User: The target is the putative SPP1 family phage head-tail adaptor from Proteiniclasticum.

Target sequence: MIRRNKYTHDELNSGQLSYGCDKHTRDAAGKRTGSTFEIAGILNFKNMSLRESDYNLYEAIDKVIARKVKVYYVPGIEKNHKVILEGEKYDITRIDPDNEKTFLYLYLERVNV

Starting minibinder: HNFFAAFGGQSEPIRTTTRYQYGHILNLMRDDLEQELEENPGDEELVARIQELIEQIEEQFEILEEPDFDVEEIMRNVYEIENEVYEVLQ

Backbone model:
Amino acid sequence: MIRRNKYTHDELNSGQLSYGCDKHTRDAAGKRTGSTFEIAGILNFKNMSLRESDYNLYEAIDKVIARKVKVYYVPGIEKNHKVILEGEKYDITRIDPDNEKTFLYLYLERVNV
Amino acid sequence: HNFFAAFGGQSEPIRTTTRYQYGHILNLMRDDLEQELEENPGDEELVARIQELIEQIEEQFEILEEPDFDVEEIMRNVYEIENEVYEVLQ
């Protein structure tokens, strides 16, 4: 979906992401047959620029942050979730609410280790 | 992408997230429409159009209160309402 509405532009206008957990699927014999993504939520997001202080903080904990996104404040999103965004999968390194708890900032690292 | 196909439907966590997110979006749209009414009280055609949109917004709040509401329906309805609100507030 292409978002051109000024409300989505003013708030969270970069697209939609999903978050959830990977689950491995198995047959009756216990053999792994694949992996599926169990969705826990779908959120509009806004791309945020990474600041120099963001890089310095995550360098100190040996993490490389690929993306920072802003979403509405919702319960139930946790650091053990994965995020699918623009067809790519990410780990959540940090979840940071704003002062008024209207938004969450998600700091995302690419999954491929 | 097809968020729901892998798991055959919608779960309560997804509905909870949807209520929080779309509740906020709907409130923002209603606030902006109400401000437009205050700024243009004598424009009868605009007032009627805005009142219709506010009614549509209230219908979405009613849907969100249902324990088993359809998340995709809310996403589609709000997208259409957003487009109309954008056109009115130009």
């Amino acid at each position: 979906m292409i978002r051109r509405n000024k409300y989505t532009h003013d708030e969270l206008n970069s697209g939609q992401l999903s978050y959830g957990c990977d689950k491995h699927t198995r047959d009756a014999a216990g053999k792994r047959t694949g992996s599926t993504f169990e969705i826990a939520g779908i959120l509009n997001f806004k791309n945020m620029s990474l600041r120099e202080s963001d890089y310095n903080l995550y360098e100190a904990i040996d993490k490389v942050i690929a993306r920072k996104v802003k979403v509405y404040y919702v319960p139930g999103i946790e650091k053990n979730h994965k995020v699918i965004l623009e067809g790519e999968k990410y780990d959540i390194t940090r979840i940071d609410p704003d002062n008024e708890k209207t938004f969450l900032y998600l700091y995302l690292e690419r999954v491929n280790v | 992408h097809n968020f729901f196909a892998a798991f055959g439907g919608q779960s309560e966590p997804i509905r909870t997230t949807t209520r929080y997110q779309y509740g906020h979006i709907l409130n923002l749209m209603r606030d902006d429409l109400e401000q437009e009414l205050e700024e243009n009280p004598g424009d009868e055609e605009l007032v009627a159009r805005i009142q219709e949109l506010i009614e549509q917004i209230e219908e979405q709040f009613e849907i969100l209160e249902e324990p088993d509401f359809d998340v995709e329906e809310i996403m589609r309805n709000v997208y259409e309402i957003e487009n109309e609100v954008y056109e009115v507030l130009q």

All structures and binding changes here are computational predictions, not observations.

The first step changes the binder's F to I at position 4 and Y to E at position 20. What happens?

Model: F4, in a loop, touches target I42, while Y20, in helix 1, rests on target V74 and P75. Predicted affinity is far lower, with no reliable placement of the binder. A charge probably suits the nonpolar V74 and P75 poorly, though either substitution could be responsible.

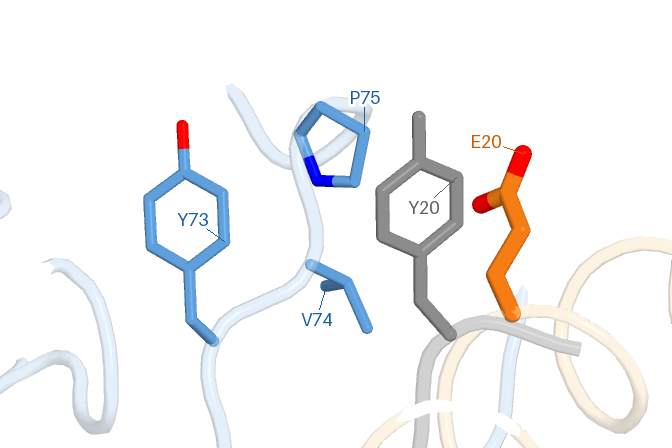
Y to E at position 20 near target Y73, V74 and P75, with the old side chain gray, the new one orange and target residues blue. Only one of the repeated predictions is pictured each time, with dashes for its possible hydrogen bonds; the discussion ignores those that don't recur across predictions.

User: What about I to F at position 14?

Model: I14, in helix 1, lies against target I39 and A40. This substitution is predicted to weaken binding greatly, leaving the pose uncertain. The ring may be too bulky to fit so close to the target's strand.

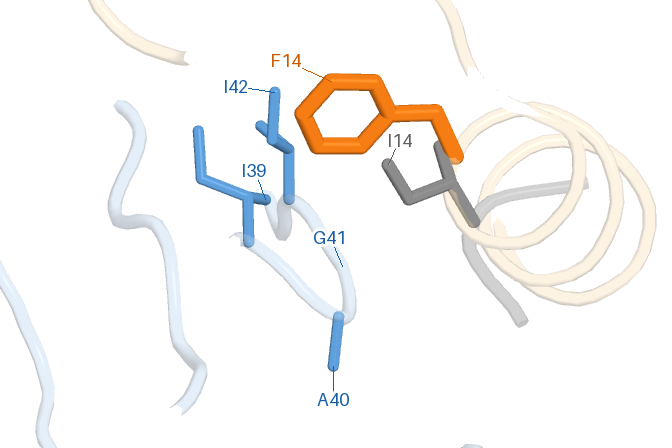
I to F at position 14, by target I39, A40 and G41.

User: And Y to R at position 86?

Model: Y86, in helix 3, contacts target N5. Predicted binding is improved, and this design becomes the current lead. R86 lies against target Y7 and forms a salt bridge with target E11, a charge pairing that tyrosine cannot offer and a likely source of the gain. Binder H24 and D32 also gain hydrogen bonds to the target's backbone.

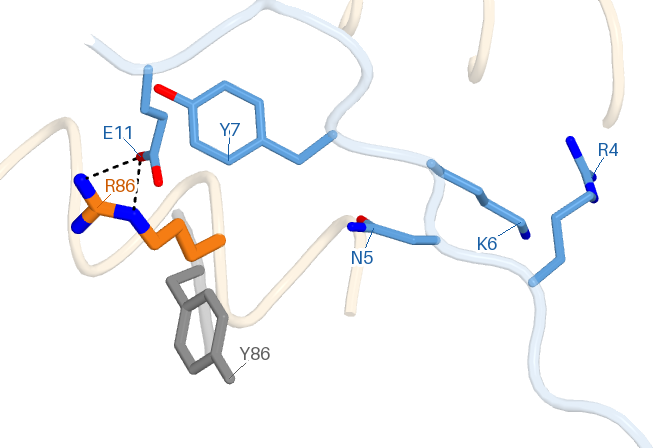
Y to R at position 86, among target N5, Y7 and E11.

User: How does T to R at position 18 fare?

Model: T18, in helix 1, has no lasting contact with the target. Predicted affinity is much lower, and no trustworthy pose emerges. Lost contacts cannot explain this, but a long, charged side chain may crowd the edge of the interface.

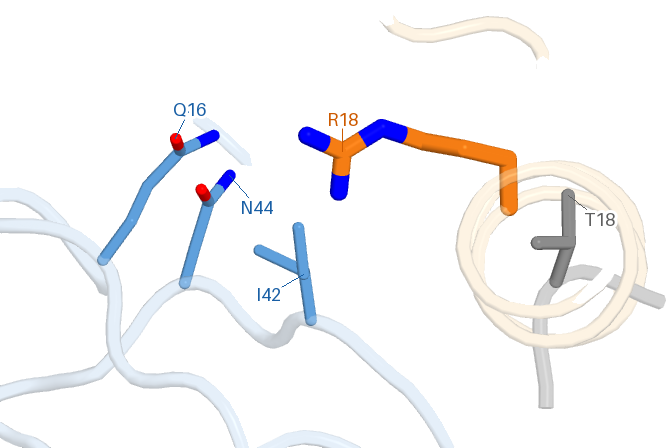
T to R at position 18, near target Q16, I42 and N44.

User: What does F to L at position 7 do?

Model: In the current lead, this loop residue touches target I39. Predicted binding is essentially unchanged, so the substitution is not kept. L7 reaches I39 too, suggesting that the contact needs no aromatic ring.

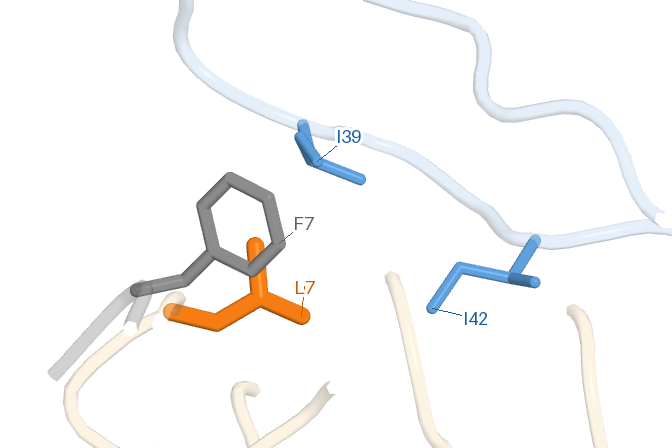
F to L at position 7, beside target I39 and I42.

User: Next come Q to S at position 21 and L to M at position 28.

Model: Both are in helix 1. Q21 hydrogen-bonds to the backbone of target I42 and N44 and touches target L43, N44 and Y72, while L28 meets target H9. The pair is predicted to weaken binding sharply, with no dependable pose. Serine is probably too short to make glutamine's bonds, although M28 may share the blame.

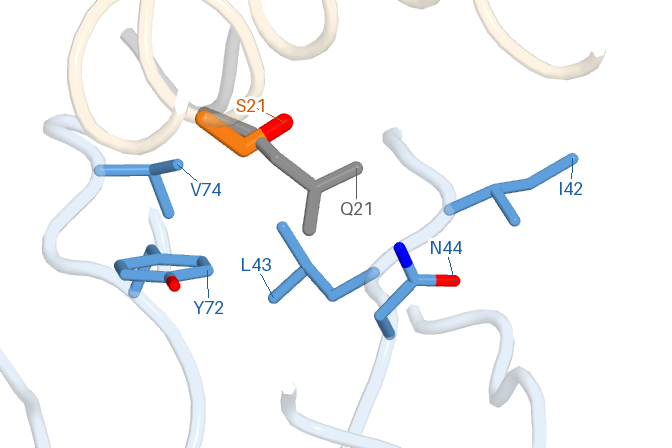
Q to S at position 21, with target I42, L43, N44 and Y72.

User: What about F to M at position 3, E to V at position 36, R to K at position 86 and L to R at position 89?

Model: F3 touches target Q16 and I42. E36 and R86 form salt bridges with target K6 and E11 respectively, and L89 lies on target K6 and Y7. Predicted affinity is about the same, and the current lead stays. M3 loses steady contact, V36 and R89 touch Y7, and K86 keeps the bridge to E11. Either positive side chain seems able to make that pairing, though gains and losses may cancel here.

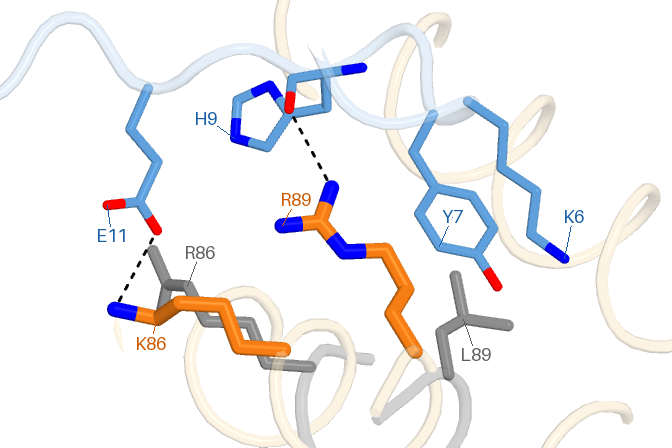
L to R at position 89 and R to K at position 86, near target K6, Y7 and E11.

User: And F to Y at position 3 with L to F at position 89?

Model: Again, F3 starts on target Q16 and I42, and L89 on target K6 and Y7. Predicted binding holds roughly steady, and neither substitution is carried forward. Y3 retains I42 and F89 retains Y7, so both positions appear fairly tolerant.

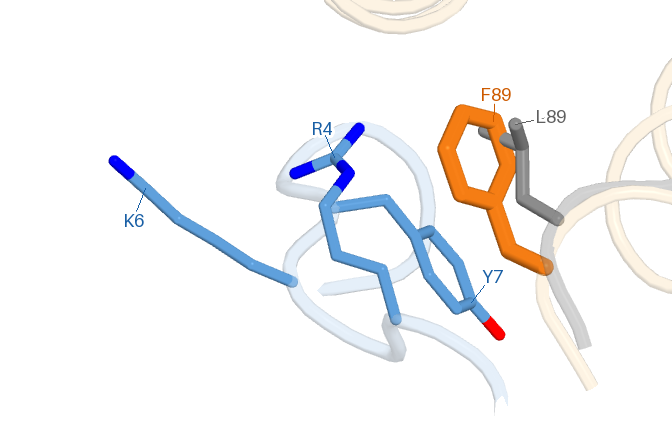
L to F at position 89 near target R4, K6 and Y7, with the old binder laid onto the new pose.

User: The next step has F to L at position 4, T to I at position 17, L to H at position 28 and L to Y at position 89.

Model: F4 touches target I42, L28 target H9, and L89 target K6 and Y7. T17, in helix 1, hydrogen-bonds to target Y19 and the A40 backbone while nestling against target G41, L43 and V74. Predicted binding is reduced. L4, H28 and Y89 each keep an old partner, and I17 keeps most of the packing but loses both hydrogen bonds. That loss is a plausible cause, though this step cannot isolate it.

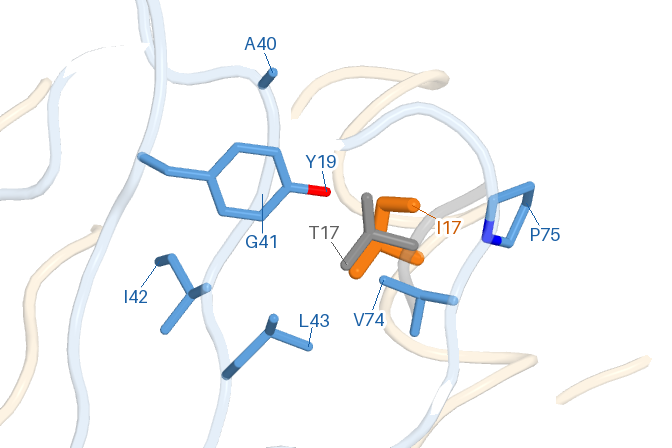
T to I at position 17, with target Y19, A40, G41, L43 and V74.

User: What does T to I at position 17 do alone?

Model: It removes the hydroxyl that bonds to target Y19 and A40. Predicted affinity is far lower, and the binder has no convincing pose. Both threonine and isoleucine branch near the backbone, so the hydroxyl or the smaller size probably matters. The contacts do not explain why the previous combination suffers less.

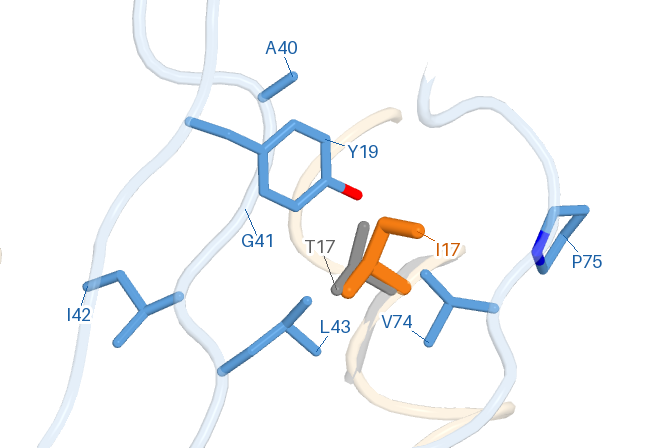
T to I at position 17 near target Y19, A40 and L43, with the variant laid onto the earlier design's pose.

User: How about F to E at position 3, Y to D at position 20, E to A at position 36 and E to R at position 82?

Model: F3 contacts target Q16 and I42, Y20 covers target V74 and P75, E36 pairs with target K6, and E82, in helix 3, grazes target Y7. Together these are predicted to weaken binding greatly, and the pose is unresolved. An acid at position 20 is again a suspect, but any of the four could contribute.

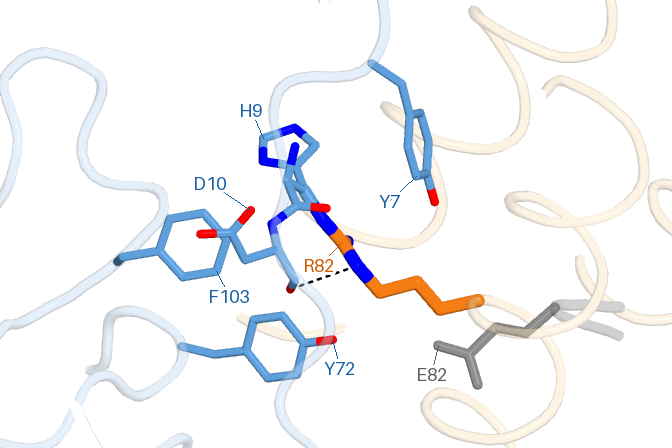
E to R at position 82, near target Y7, H9 and D10.

User: Now take A to G at position 6, I to V at position 14, H to R at position 24 and V to I at position 85.

Model: A6 and V85 have no steady target partner. I14 touches target I39 and A40, with a backbone hydrogen bond to A40, and H24 contacts target Y72 and Y73. Predicted affinity is higher, so all four enter the current lead. V14 preserves isoleucine's contacts, R24 lies on Y72, I85 brushes target H9, and G6 stays clear. Binder L28 gains target T8, while R86 loses its salt bridge. The contacts do not clearly explain the gain, and no single substitution can be credited.

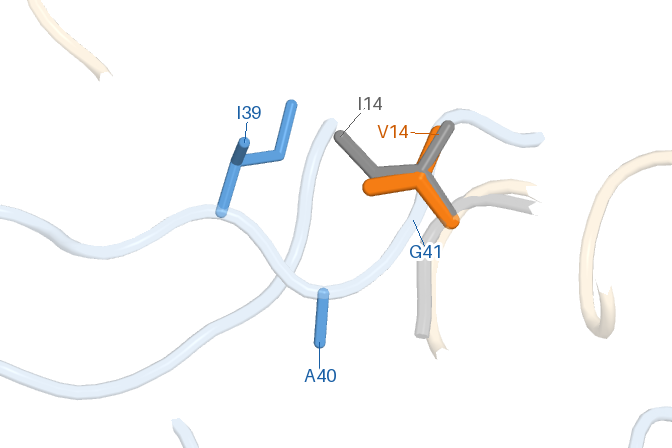
I to V at position 14, against target I39, A40 and G41.

User: What follows from F to E at position 7 and L to P at position 28?

Model: F7 now has no stable contact, whereas L28 rests on target T8, H9 and Y72. Predicted binding is reduced. E7 stays off the target, P28 only skims T8, and hydrogen bonds from binder V14, Q21 and D32 are lost. Proline lacks the backbone NH that a helix needs, so it may distort helix 1 as well as remove packing.

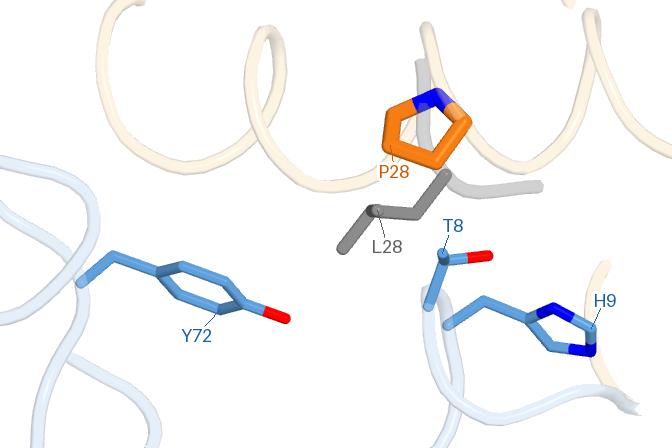
L to P at position 28, near target T8, H9 and Y72.

User: And F to V at position 7 with T to R at position 18?

Model: Neither old residue touches the target consistently. Predicted affinity is much lower, with no credible pose. R18 is the likelier cause, since it has a similarly large predicted effect alone.

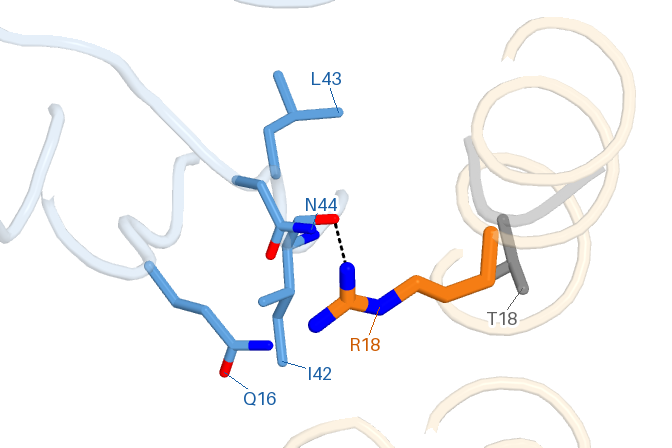
T to R at position 18, beside target Q16, I42, L43 and N44.

User: What about L to P at position 28, E to P at position 82, R to P at position 86 and L to M at position 89?

Model: L28 contacts target T8, H9 and Y72, E82 and R86 sit near target D10, and L89 touches target Y7. The set is predicted to weaken binding severely. The binder shifts, P28, P82 and M89 make no steady contact, and P86 just reaches target R4. Three prolines probably disturb both of the helices that face the target.

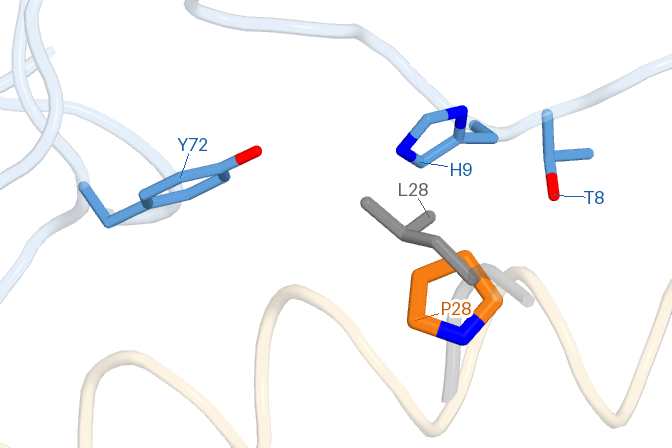
L to P at position 28, with target T8, H9 and Y72.

User: Next are F to Y at position 7, Y to E at position 20, R to F at position 24 and L to I at position 28.

Model: F7 lacks a steady partner, Y20 spans target Y73, V74 and P75, R24 touches target Y72, and L28 meets target T8, H9 and Y72. Predicted binding is greatly reduced, and the binder cannot be placed reliably. This fits a poor tolerance for acids at position 20, although those variants all carry other substitutions.

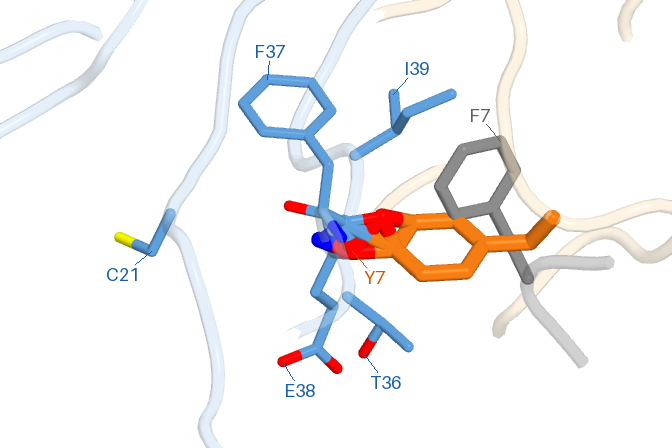
F to Y at position 7, near target F37, E38 and I39.

User: What does Y to I at position 20 do?

Model: Y20 lies across target Y73, V74 and P75. With isoleucine, predicted affinity is lower. I20 keeps V74 and P75 but loses Y73, and binder V14 and T17 lose their hydrogen bonds to target A40. Nonpolar character alone seems insufficient, and the broad ring may help seat helix 1.

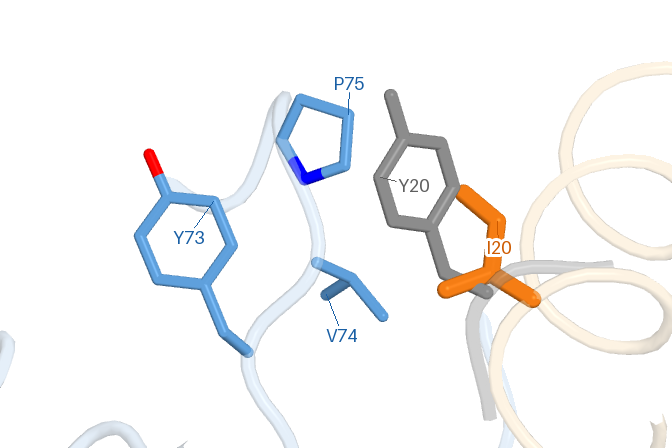
Y to I at position 20, over target Y73, V74 and P75.

User: How about D to H at position 32 and I to V at position 85?

Model: D32, in helix 1, touches target Y7 and hydrogen-bonds to target T8 and H9, while I85 brushes H9. The pair is predicted to strengthen binding and is adopted in the current lead. H32 lies against target K6 and Y7 and hydrogen-bonds to target D10. The restored V85 touches Y7, and binder R24 gains target K101 and T102. Histidine may suit the acidic D10 better than aspartate does, but the two substitutions are not separated.

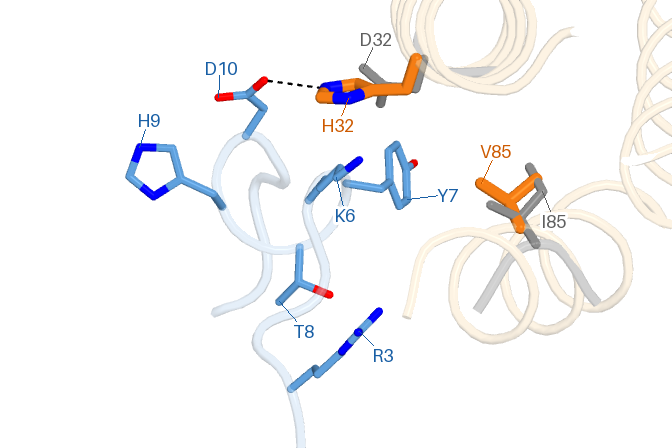
D to H at position 32 and I to V at position 85, around target K6, Y7, H9 and D10.

User: And E to V at position 82?

Model: E82 now lies against target Y7 and hydrogen-bonds to it, though it is also near the like-charged target E11. Predicted affinity is far lower, with no settled pose. Valine cannot make that bond and favors helices less, which probably outweighs any relief of repulsion.

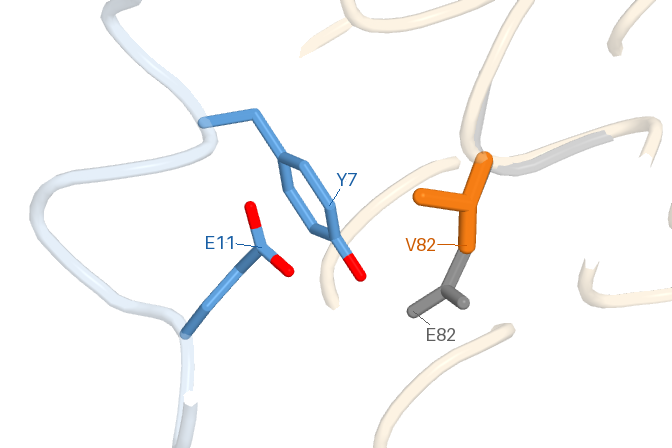
E to V at position 82 near target Y7 and E11, with the variant laid onto the earlier design's pose.

User: Which design is best overall?

Model: The current lead, with G6, V14, R24, H32 and R86 in place of the starting residues. Its predicted binding is greatly improved over the start, and its interface is modelled with confidence.

Final sequence: HNFFAGFGGQSEPVRTTTRYQYGRILNLMRDHLEQELEENPGDEELVARIQELIEQIEEQFEILEEPDFDVEEIMRNVYEIENEVREVLQ

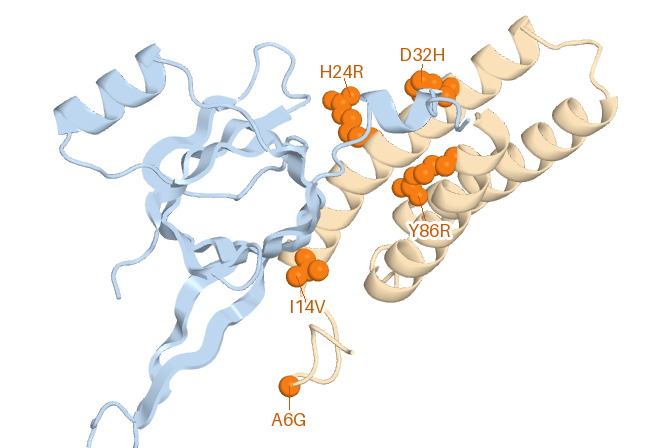
The whole final complex, with the target pale blue, the binder pale orange and side chains that differ from the start as orange spheres.

User: What does this target want from a binder?

Model: The predictions favor helix 1 seated along target residues 39 to 44 and 72 to 75. That calls for a compact nonpolar V or I at binder position 14, threonine at 17 to bond with target Y19 and A40, and tyrosine at 20 over target V74 and P75. Glutamine at 21 bonds to the target's backbone and arginine at 24 reaches target Y72, K101 and T102, though neither is tested alone.

They also favor surrounding target Y7 with binder L28, M29, H32, E82, V85 and R86. Here the preferred chemistry is a positive side chain at 86 near target E11, glutamate at 82 to bond with Y7 and, less certainly, histidine at 32 facing target D10. Binder positions 3, 7 and 89 appear more forgiving.

The predictions argue against phenylalanine at 14, isoleucine at 17 or 20, arginine at 18 and valine at 82. On evidence from combined substitutions, they also disfavor acids at 20, serine at 21 and prolines within the contacting helices.